# Substitutions in a nanobody against a Rickettsia single-stranded DNA-binding protein

The target was the SSB domain of single-stranded DNA-binding protein from Rickettsia conorii.

Target sequence: LNKVILIGNVGRDPEMRTTGEGKKIINLSLATTETWKDRITSERKERTEWHRVVIFSEGLVSVVERYVTKGSKLYIEGSLQTRKWNDNSGQEKYTTEVVLQNFNSQL

Starting nanobody, numbered sequentially along the chain: QVQLVESGGGLVQAGGSLRLSCAASGSLSSYFFIGWYRQAPGKQRELVAAIILQVNIIYADSVKGRFTLSRDNAKNTVYLQMNSLKPEDTAVYYCNVLSSNEYWGQGTQVTVSS

Predicted structure:
Amino acid sequence: LNKVILIGNVGRDPEMRTTGEGKKIINLSLATTETWKDRITSERKERTEWHRVVIFSEGLVSVVERYVTKGSKLYIEGSLQTRKWNDNSGQEKYTTEVVLQNFNSQL
Amino acid sequence: QVQLVESGGGLVQAGGSLRLSCAASGSLSSYFFIGWYRQAPGKQRELVAAIILQVNIIYADSVKGRFTLSRDNAKNTVYLQMNSLKPEDTAVYYCNVLSSNEYWGQGTQVTVSS
Repeated sequence: LNKVILIGNVGRDPEMRTTGEGKKIINLSLATTETWKDRITSERKERTEWHRVVIFSEGLVSVVERYVTKGSKLYIEGSLQTRKWNDNSGQEKYTTEVVLQNFNSQL
Repeated sequence: QVQLVESGGGLVQAGGSLRLSCAASGSLSSYFFIGWYRQAPGKQRELVAAIILQVNIIYADSVKGRFTLSRDNAKNTVYLQMNSLKPEDTAVYYCNVLSSNEYWGQGTQVTVSS
């Protein structure tokens, strides 16, 4: 099983891109914030994690393009994909993304 | 195959209220778009309110503050509470959901008399 569930806020307006096959995809940055009270100081604490989200689902791309902007709160379900690439010095680099491909209604 | 059944339309005087219901045959949690559109005679269909990606609720400017979108996941039903109705709200209201497929209800007429 490869499933990721996030609820968070969009960090900047979604970026639309077109693949070589002419298919529209969207890149977005989703922030998830955890808050708690520090056990020792009683201060409110926050931790924010940033997630790279890639949307391949054609219907969802259309909705996001029309209605989703910076600050929008979203619930997403997707899968983790890690892609490997080499930088200019030949070192291997890894980027992990949450991918929303097609809505897999069979889940 | 998902079926959507709208109800709650009717005739109401200006200033009145109606609550529209849309019962879905499948789980509402399966859709990344759940919403209401309306179409007045001679006009194009327009978005009224929607839940986007389960948690983001948007409203058309013309209905903000008067309409409230909500849902009951246990009943697979989405509701549009329409308050302070105006004659310009007169239209056929359609329920719409989107996942890998798009589904529409048959529509329910709302008529607001002056």

All structures and changes in binding described here were computed predictions, and none was measured.

1. The first round introduced V55F and I58V, which were predicted to help binding greatly. In the binder's CDR2, V55 had rested against target strand residues K73, L74 and Y75. The larger phenylalanine kept K73 and Y75 and reached I7 in place of L74, while binder V58 preserved the contact with target Y67. Binder N56 also gained a contact with target S72 and hydrogen bonds to the backbones of Y67 and K73. The ring may have covered the strands better, although neither substitution was tested alone. This variant became the template.

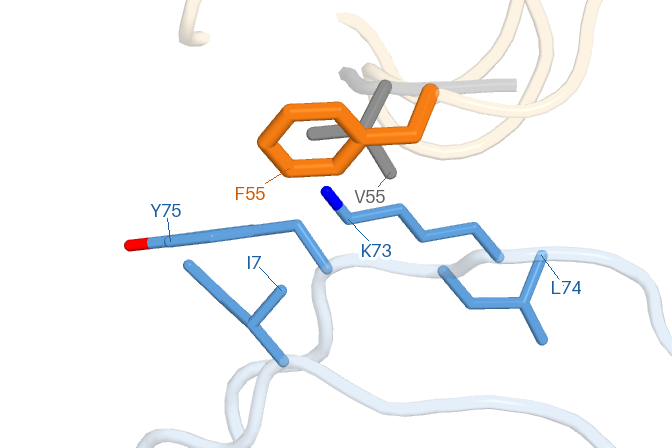
V55F is shown with the old side chain in gray, the new one in orange, and target I7, K73, L74 and Y75 in blue. Dashes in these pictures mark polar contacts in a single prediction; only those that persist from model to model count as bonds in the text.

2. S30F and L53I were evaluated next, and the result was a far looser predicted binder than the template. Binder S30, in CDR1, had only grazed target S105 and Q106, whereas L53, in CDR2, lay against target L60 and L74 and shared a backbone hydrogen bond with Y75. The variant could not be placed reliably. Isoleucine branches closer to the backbone and may have disturbed that pairing, but the bulky F30 could also have been responsible. Both were discarded.

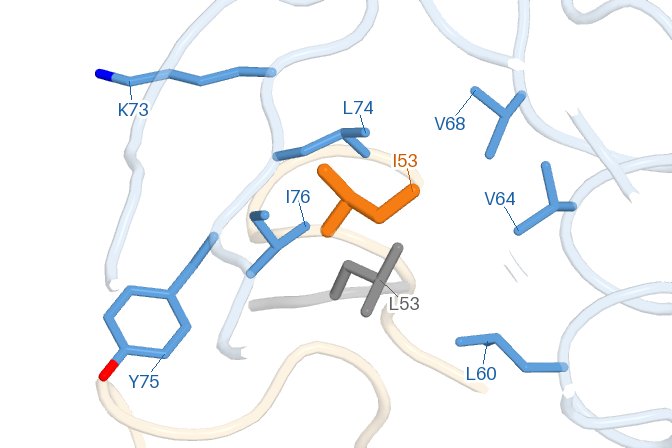
L53I is shown among target L60, V64, L74 and Y75.

3. Introducing S30L, F32Y and N56V gave tighter predicted binding. In CDR1, L30 settled against target Q106, and Y32 added target F103 to the helix contacts that phenylalanine had made with G59, L60 and V63. Binder V56 gave up the asparagine's hydrogen bonds and only skimmed the surface. Elsewhere, binder F55 gained target L74, while binder F33 and L47 lost target Y67. The added nonpolar contact perhaps outweighed these losses, and all three substitutions entered the template.

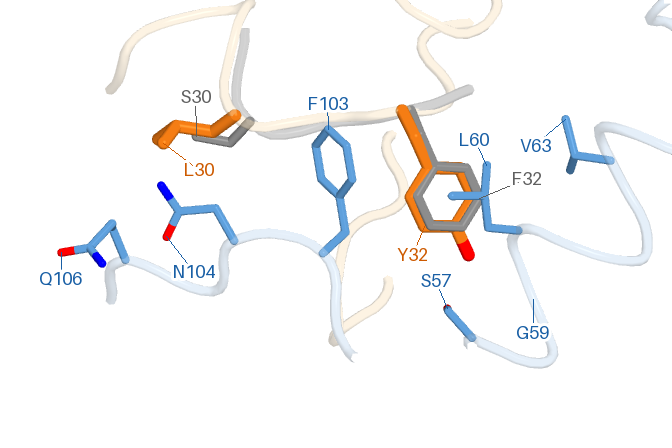
F32Y and S30L are shown with target G59, L60, V63, F103 and Q106.

4. This round concerned S100P and Y103F in the binder's CDR3, which were predicted to hurt binding badly. Proline, lacking a hydroxyl and a backbone NH, exchanged the serine's hydrogen bond to target S105 for contact with target N102 and F103. Binder position 103 had no lasting contact before or after. The nanobody shifted, and although it gained contacts elsewhere, its Y32 lost target G59 and F103. A stiffened loop may have forced this move. The template was kept.

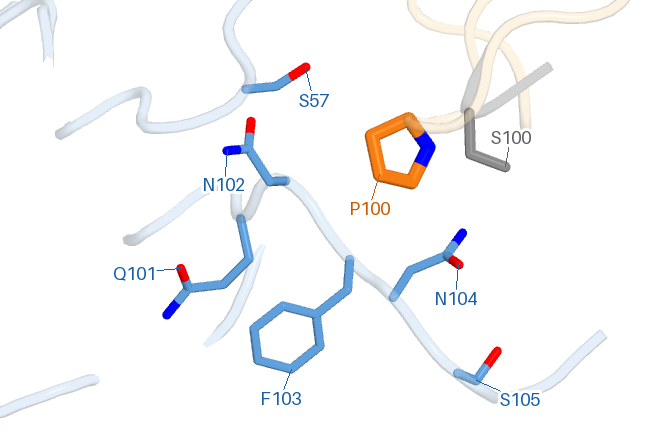
S100P is shown beside target N102, F103 and S105.

5. The pair under evaluation was F55D and V56D, and the resulting nanobody was expected to bind far more loosely than the template. Binder F55 had covered target I7, K73, L74 and Y75, with V56 making only light contact alongside. No dependable complex emerged. Despite the nearby target lysine, two carboxylates were probably a poor exchange for nonpolar side chains, since charged groups are costly to strip of water. Neither was retained.

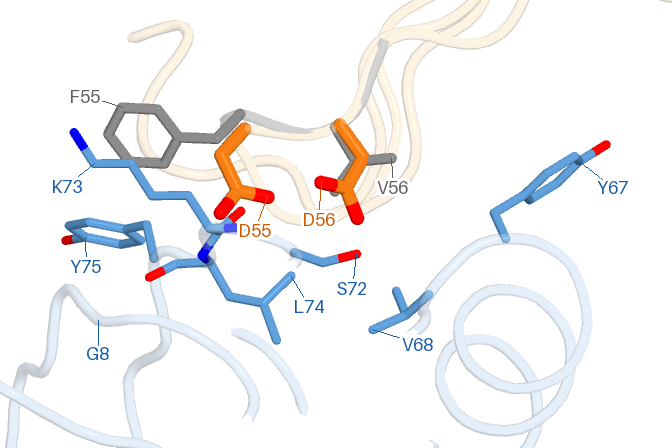
F55D and V56D are overlaid on the template's pose, near target Y67, S72, K73, L74 and Y75.

6. With S29T and L98R introduced, modelled binding became tighter. In CDR1, S29 had brushed target Y75 and F103, whereas threonine made no persistent contact. In CDR3, L98 had no steady partner in the template, and arginine only just reached target V63. These marginal contacts did not explain the gain. Both substitutions were carried into the new template.

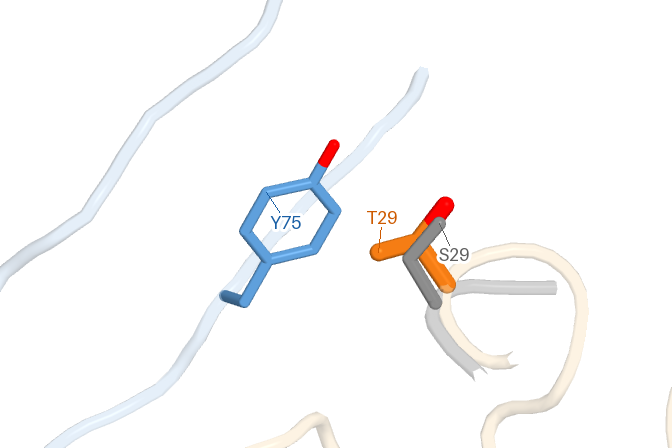
S29T is shown with target Y75.

7. Next came T29V, L53E and R98K, which were predicted to harm binding severely. Binder T29 and R98 had made little or no contact, but L53 had occupied the hydrophobic surface formed by target L60 and L74. The variant had no trustworthy placement. A charge between those leucines seemed the likeliest cause, though the substitutions were not separated, and the template stood.

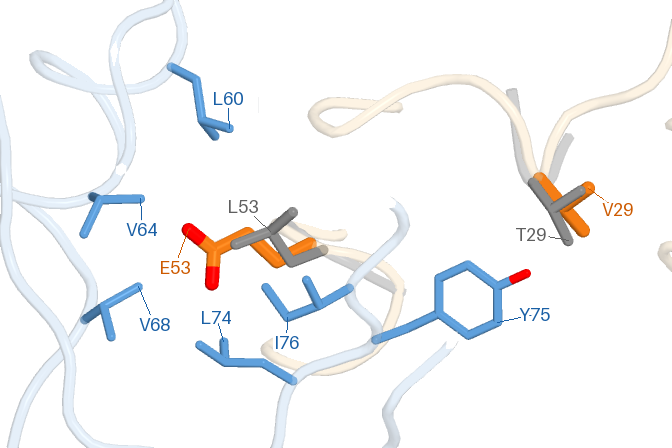
L53E and T29V are overlaid on the template's pose, with target L60, V64, L74 and Y75.

8. L53W and F55D were assessed together and yielded a much looser predicted binder than the template. Both original CDR2 residues had touched target L74, with the leucine also meeting L60 and the phenylalanine I7, K73 and Y75. New contacts could not be assigned with confidence. Tryptophan may have crowded the space between helix and strand, while aspartate removed a broad nonpolar face. The pair was dropped.

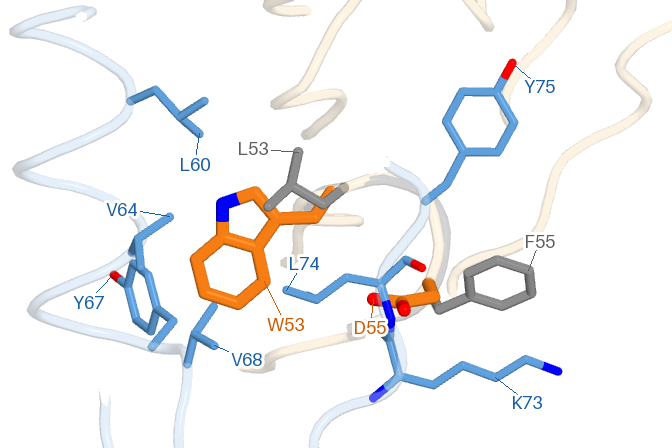
L53W and F55D are overlaid on the template's pose, among target L60, K73, L74 and Y75.

9. When F33L and V56T were introduced, predicted binding held roughly steady. Leucine in CDR1 met target V63 as phenylalanine had, suggesting that this contact did not require a ring. Binder T56 formed hydrogen bonds with the backbone of target K73, which valine had merely grazed, but binder F55 lost target L74. Gain and loss may have cancelled, and the template was left unchanged.

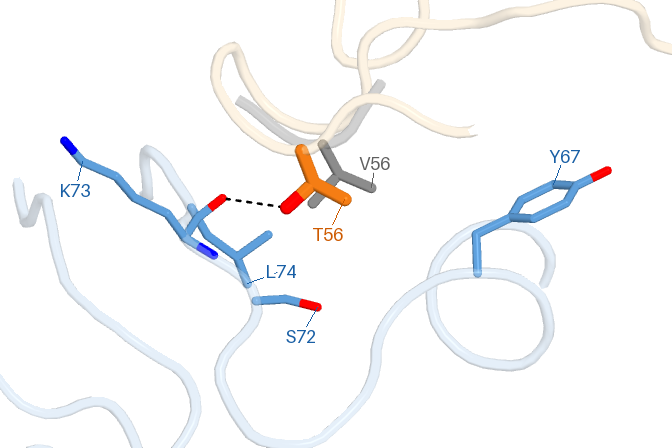
V56T is shown beside target Y67, S72, K73 and L74.

10. The subject of this round was Y32R with S100D, a combination predicted to hurt binding greatly. In the template, binder Y32 lay along target G59, L60 and V63 and hydrogen-bonded to the backbone of L60, while binder S100 lightly touched target F103 and S105. The variant found no well-defined position. A flexible, charged arginine was plausibly a poor replacement for a ring against this uncharged stretch of helix, although the aspartate may have contributed. Neither was adopted.

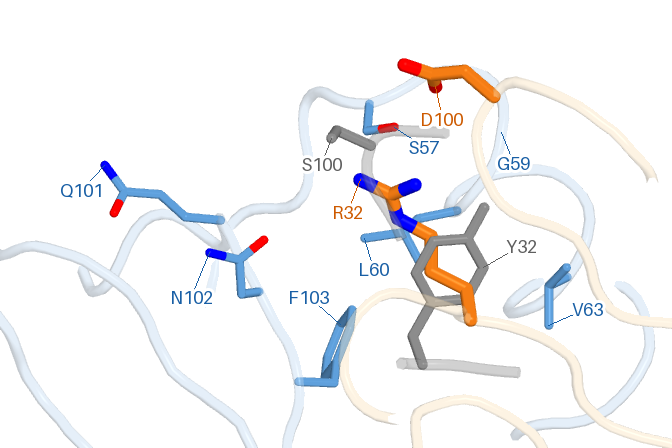
Y32R and S100D are shown with target G59, L60, V63, N102 and F103.

11. Evaluation of F55I, R98L and S100E indicated a far looser binder than the template in the model. The substitutions removed the ring spanning target I7 and K73 to Y75, undid the arginine near target V63, and put a charge where serine had skimmed target F103 and S105. The resulting pose was too uncertain to interpret. Isoleucine may have lacked the reach of phenylalanine, but the CDR3 changes could not be excluded. All three were set aside.

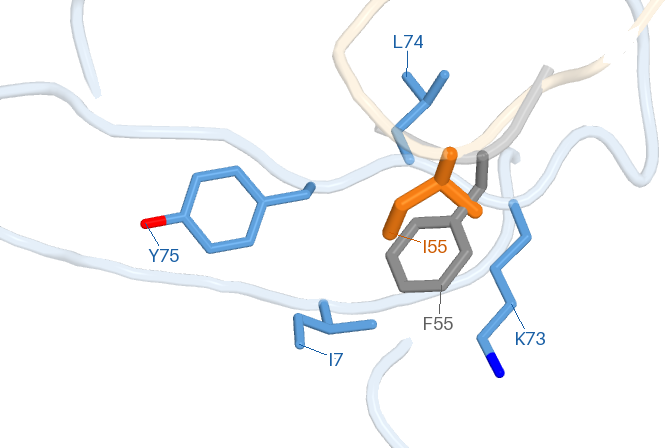
F55I is shown against target I7, K73, L74 and Y75.

12. Introducing Y32M and F55W led to much looser predicted binding. Tryptophan retained the phenylalanine's target partners, I7, K73, L74 and Y75. Methionine, however, left the target helix and the tyrosine's hydrogen bond for target Y75, I76, E77 and F103. As the nanobody shifted, binder F33 traded target V63 for L107, binder I52 lost target Y67, and binder K64 approached the like charge of target R66. The loss of the tyrosine or the bulk of tryptophan could have driven this rearrangement. The template remained in place.

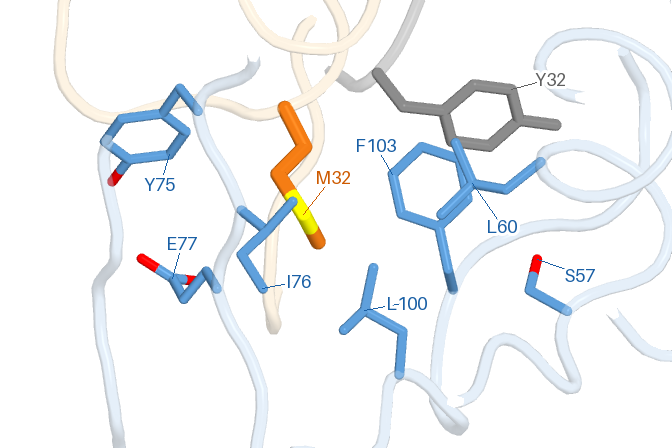
Y32M is shown with target L60, Y75, I76, E77 and F103.

13. I52L and F55I followed, and they were predicted to weaken binding sharply. Binder I52 had bridged V63 and Y67 on the target helix, and binder F55 had covered the neighbouring strands. Although both replacements kept CDR2 hydrophobic, no reliable binding arrangement was found. Side-chain shape therefore appeared to matter at one or both positions. The pair was not carried forward.

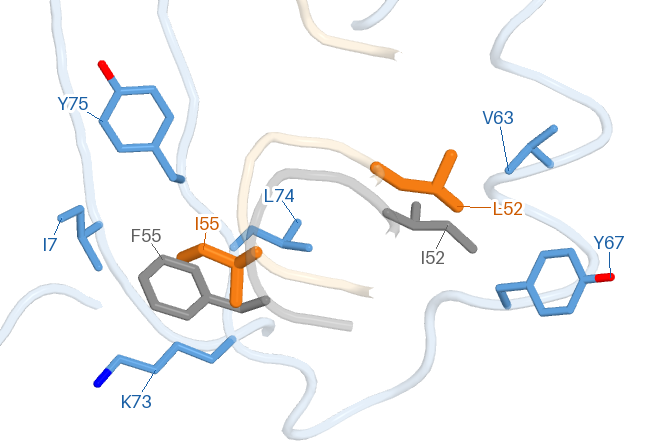
F55I and I52L are shown with target I7, V63, Y67, K73, L74 and Y75.

14. Under evaluation here were L53E, Q54V and R98I, which produced a far looser computed binder than the template. Binder L53 had engaged target L60, L74 and the backbone of Y75, binder Q54 had leaned on that same tyrosine, and binder R98 had grazed target V63. The variant's placement was unresolved. As in round 7, glutamate at a hydrophobic site was a plausible cause, again confounded by its companions. The template was retained.

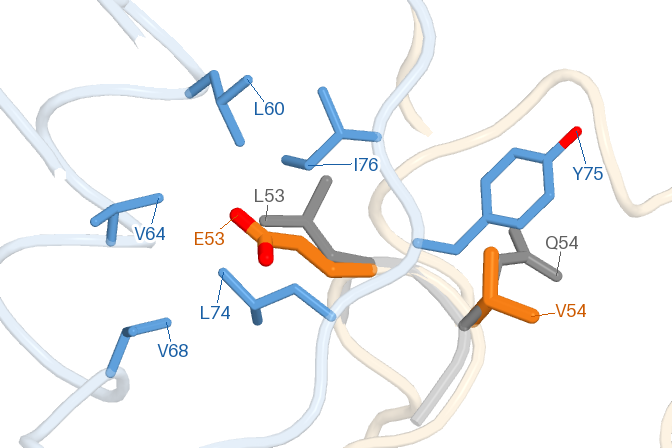
L53E and Q54V are overlaid on the template's pose, near target L60, L74, Y75 and I76.

15. Once L53D and S100D were introduced, predicted binding was far looser. One aspartate replaced the leucine that met target L60 and L74, and the other a serine at the fringe of target F103 and S105. No convincing complex was obtained. Aspartate at binder position 53 would offer little nonpolar surface and hold a charge close to the backbone pairing with target Y75, which may account for the loss. Both were rejected.

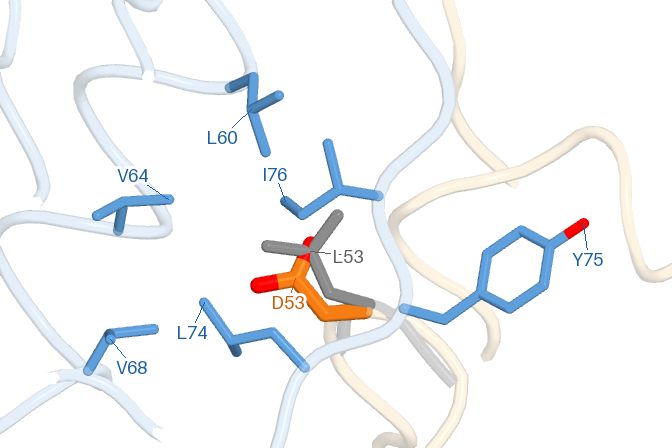
L53D is overlaid on the template's pose, among target L60, V64, V68, L74 and Y75.

16. This round paired L53D with R98I, and the pair was expected to hurt binding heavily. Binder S100 was left intact this time, yet the nanobody again could not be positioned with confidence. Because binder R98 had made only glancing contact with target V63, the loss of leucine against target L60 and L74 was the simpler explanation. The template did not change.

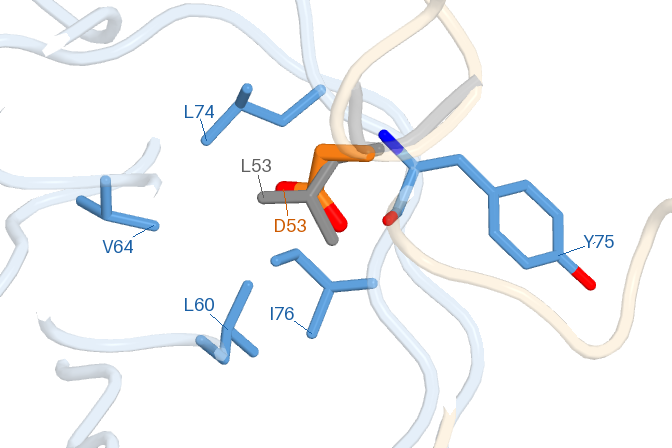
L53D is overlaid on the template's pose, beside target L60, V64, L74, Y75 and I76.

17. Y32Q, I52H and F55L were assessed as a set, giving a much looser predicted binder than the template. Binder Y32 and I52 had together covered the target helix at G59, L60, V63 and Y67, and both became more polar. Leucine meanwhile offered the target strands less surface than phenylalanine. With both parts of the interface altered and no dependable structure, the loss could not be traced to one position. The set was discarded.

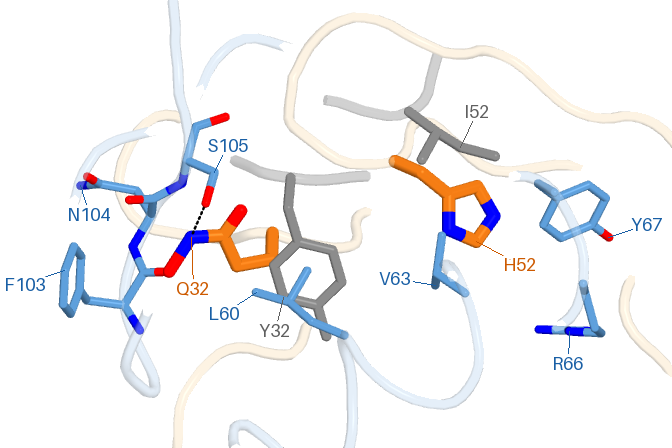
Y32Q and I52H are shown with target L60, V63, R66, Y67 and F103.

18. Introducing Y32T, Q54V and F55L resulted in far looser modelled binding. Each replacement was smaller than the original, at positions that had met the target helix, target Y75 and the target strand surface around L74, respectively. The new contacts remained uncertain, but the shorter side chains may have been unable to span helix and strands together. The template was kept.

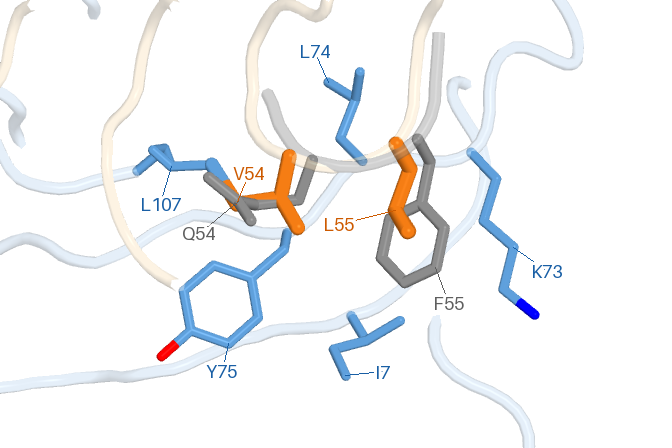
F55L and Q54V are shown with target I7, K73, L74, Y75 and L107.

19. Y32I, F55Y and R98Q were considered together and were predicted to damage binding greatly. Binder Y55 preserved the contacts with target I7, K73, L74 and Y75, while Q98 had no stable partner. The nanobody shifted, and its I32 touched only target F103, without the tyrosine's helix contacts or its hydrogen bond to target L60. As in round 12, an aromatic residue at position 55 appeared insufficient when position 32 left the helix. None of the three was adopted.

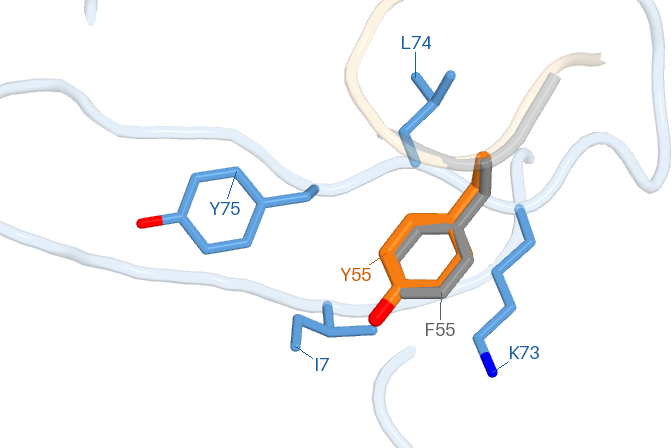
F55Y is shown against target I7, K73, L74 and Y75.

The best design was the template from round 6, which carried S29T, S30L, F32Y, V55F, N56V, I58V and L98R. It was predicted to bind far more tightly than the starting nanobody, with a confidently modelled interface.

Final sequence: QVQLVESGGGLVQAGGSLRLSCAASGSLTLYYFIGWYRQAPGKQRELVAAIILQFVIVYADSVKGRFTLSRDNAKNTVYLQMNSLKPEDTAVYYCNVRSSNEYWGQGTQVTVSS

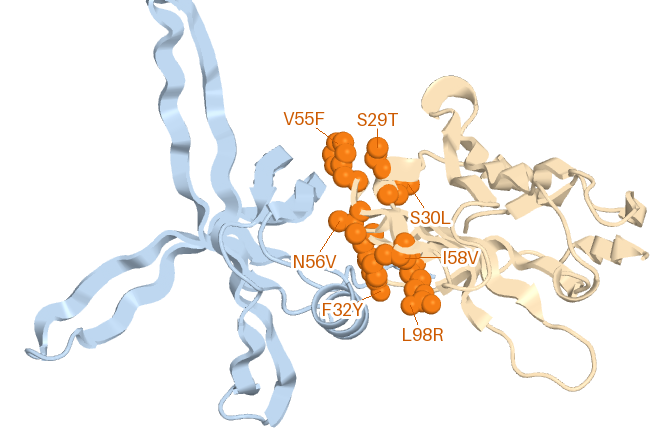
The whole final complex is shown with the target in pale blue, the binder in pale orange, and the side chains that differ from the start as orange spheres.

The predictions favored a largely hydrophobic binder surface spanning the target's helix and adjacent strands. On the helix, they favored tyrosine at binder position 32 against target G59, L60 and V63, supported by nonpolar residues at 33, 52 and 58 facing target V63 or Y67. On the strands, they favored leucine at binder position 53, meeting target L60 and L74 with its backbone paired to Y75, and phenylalanine at 55, reaching target I7. Binder Q54 against target Y75 and a hydrogen bond from binder N101 to target S105 completed the interface, while binder positions 33 and 56 appeared to tolerate modest change.

The predictions disfavored variants with charge at binder positions 32, 53 or 55, reshaped side chains at 52 or 53, nonaromatic residues at 32 or 55, and proline or acidic residues at 100. Because every round combined substitutions, each of these preferences remained an inference.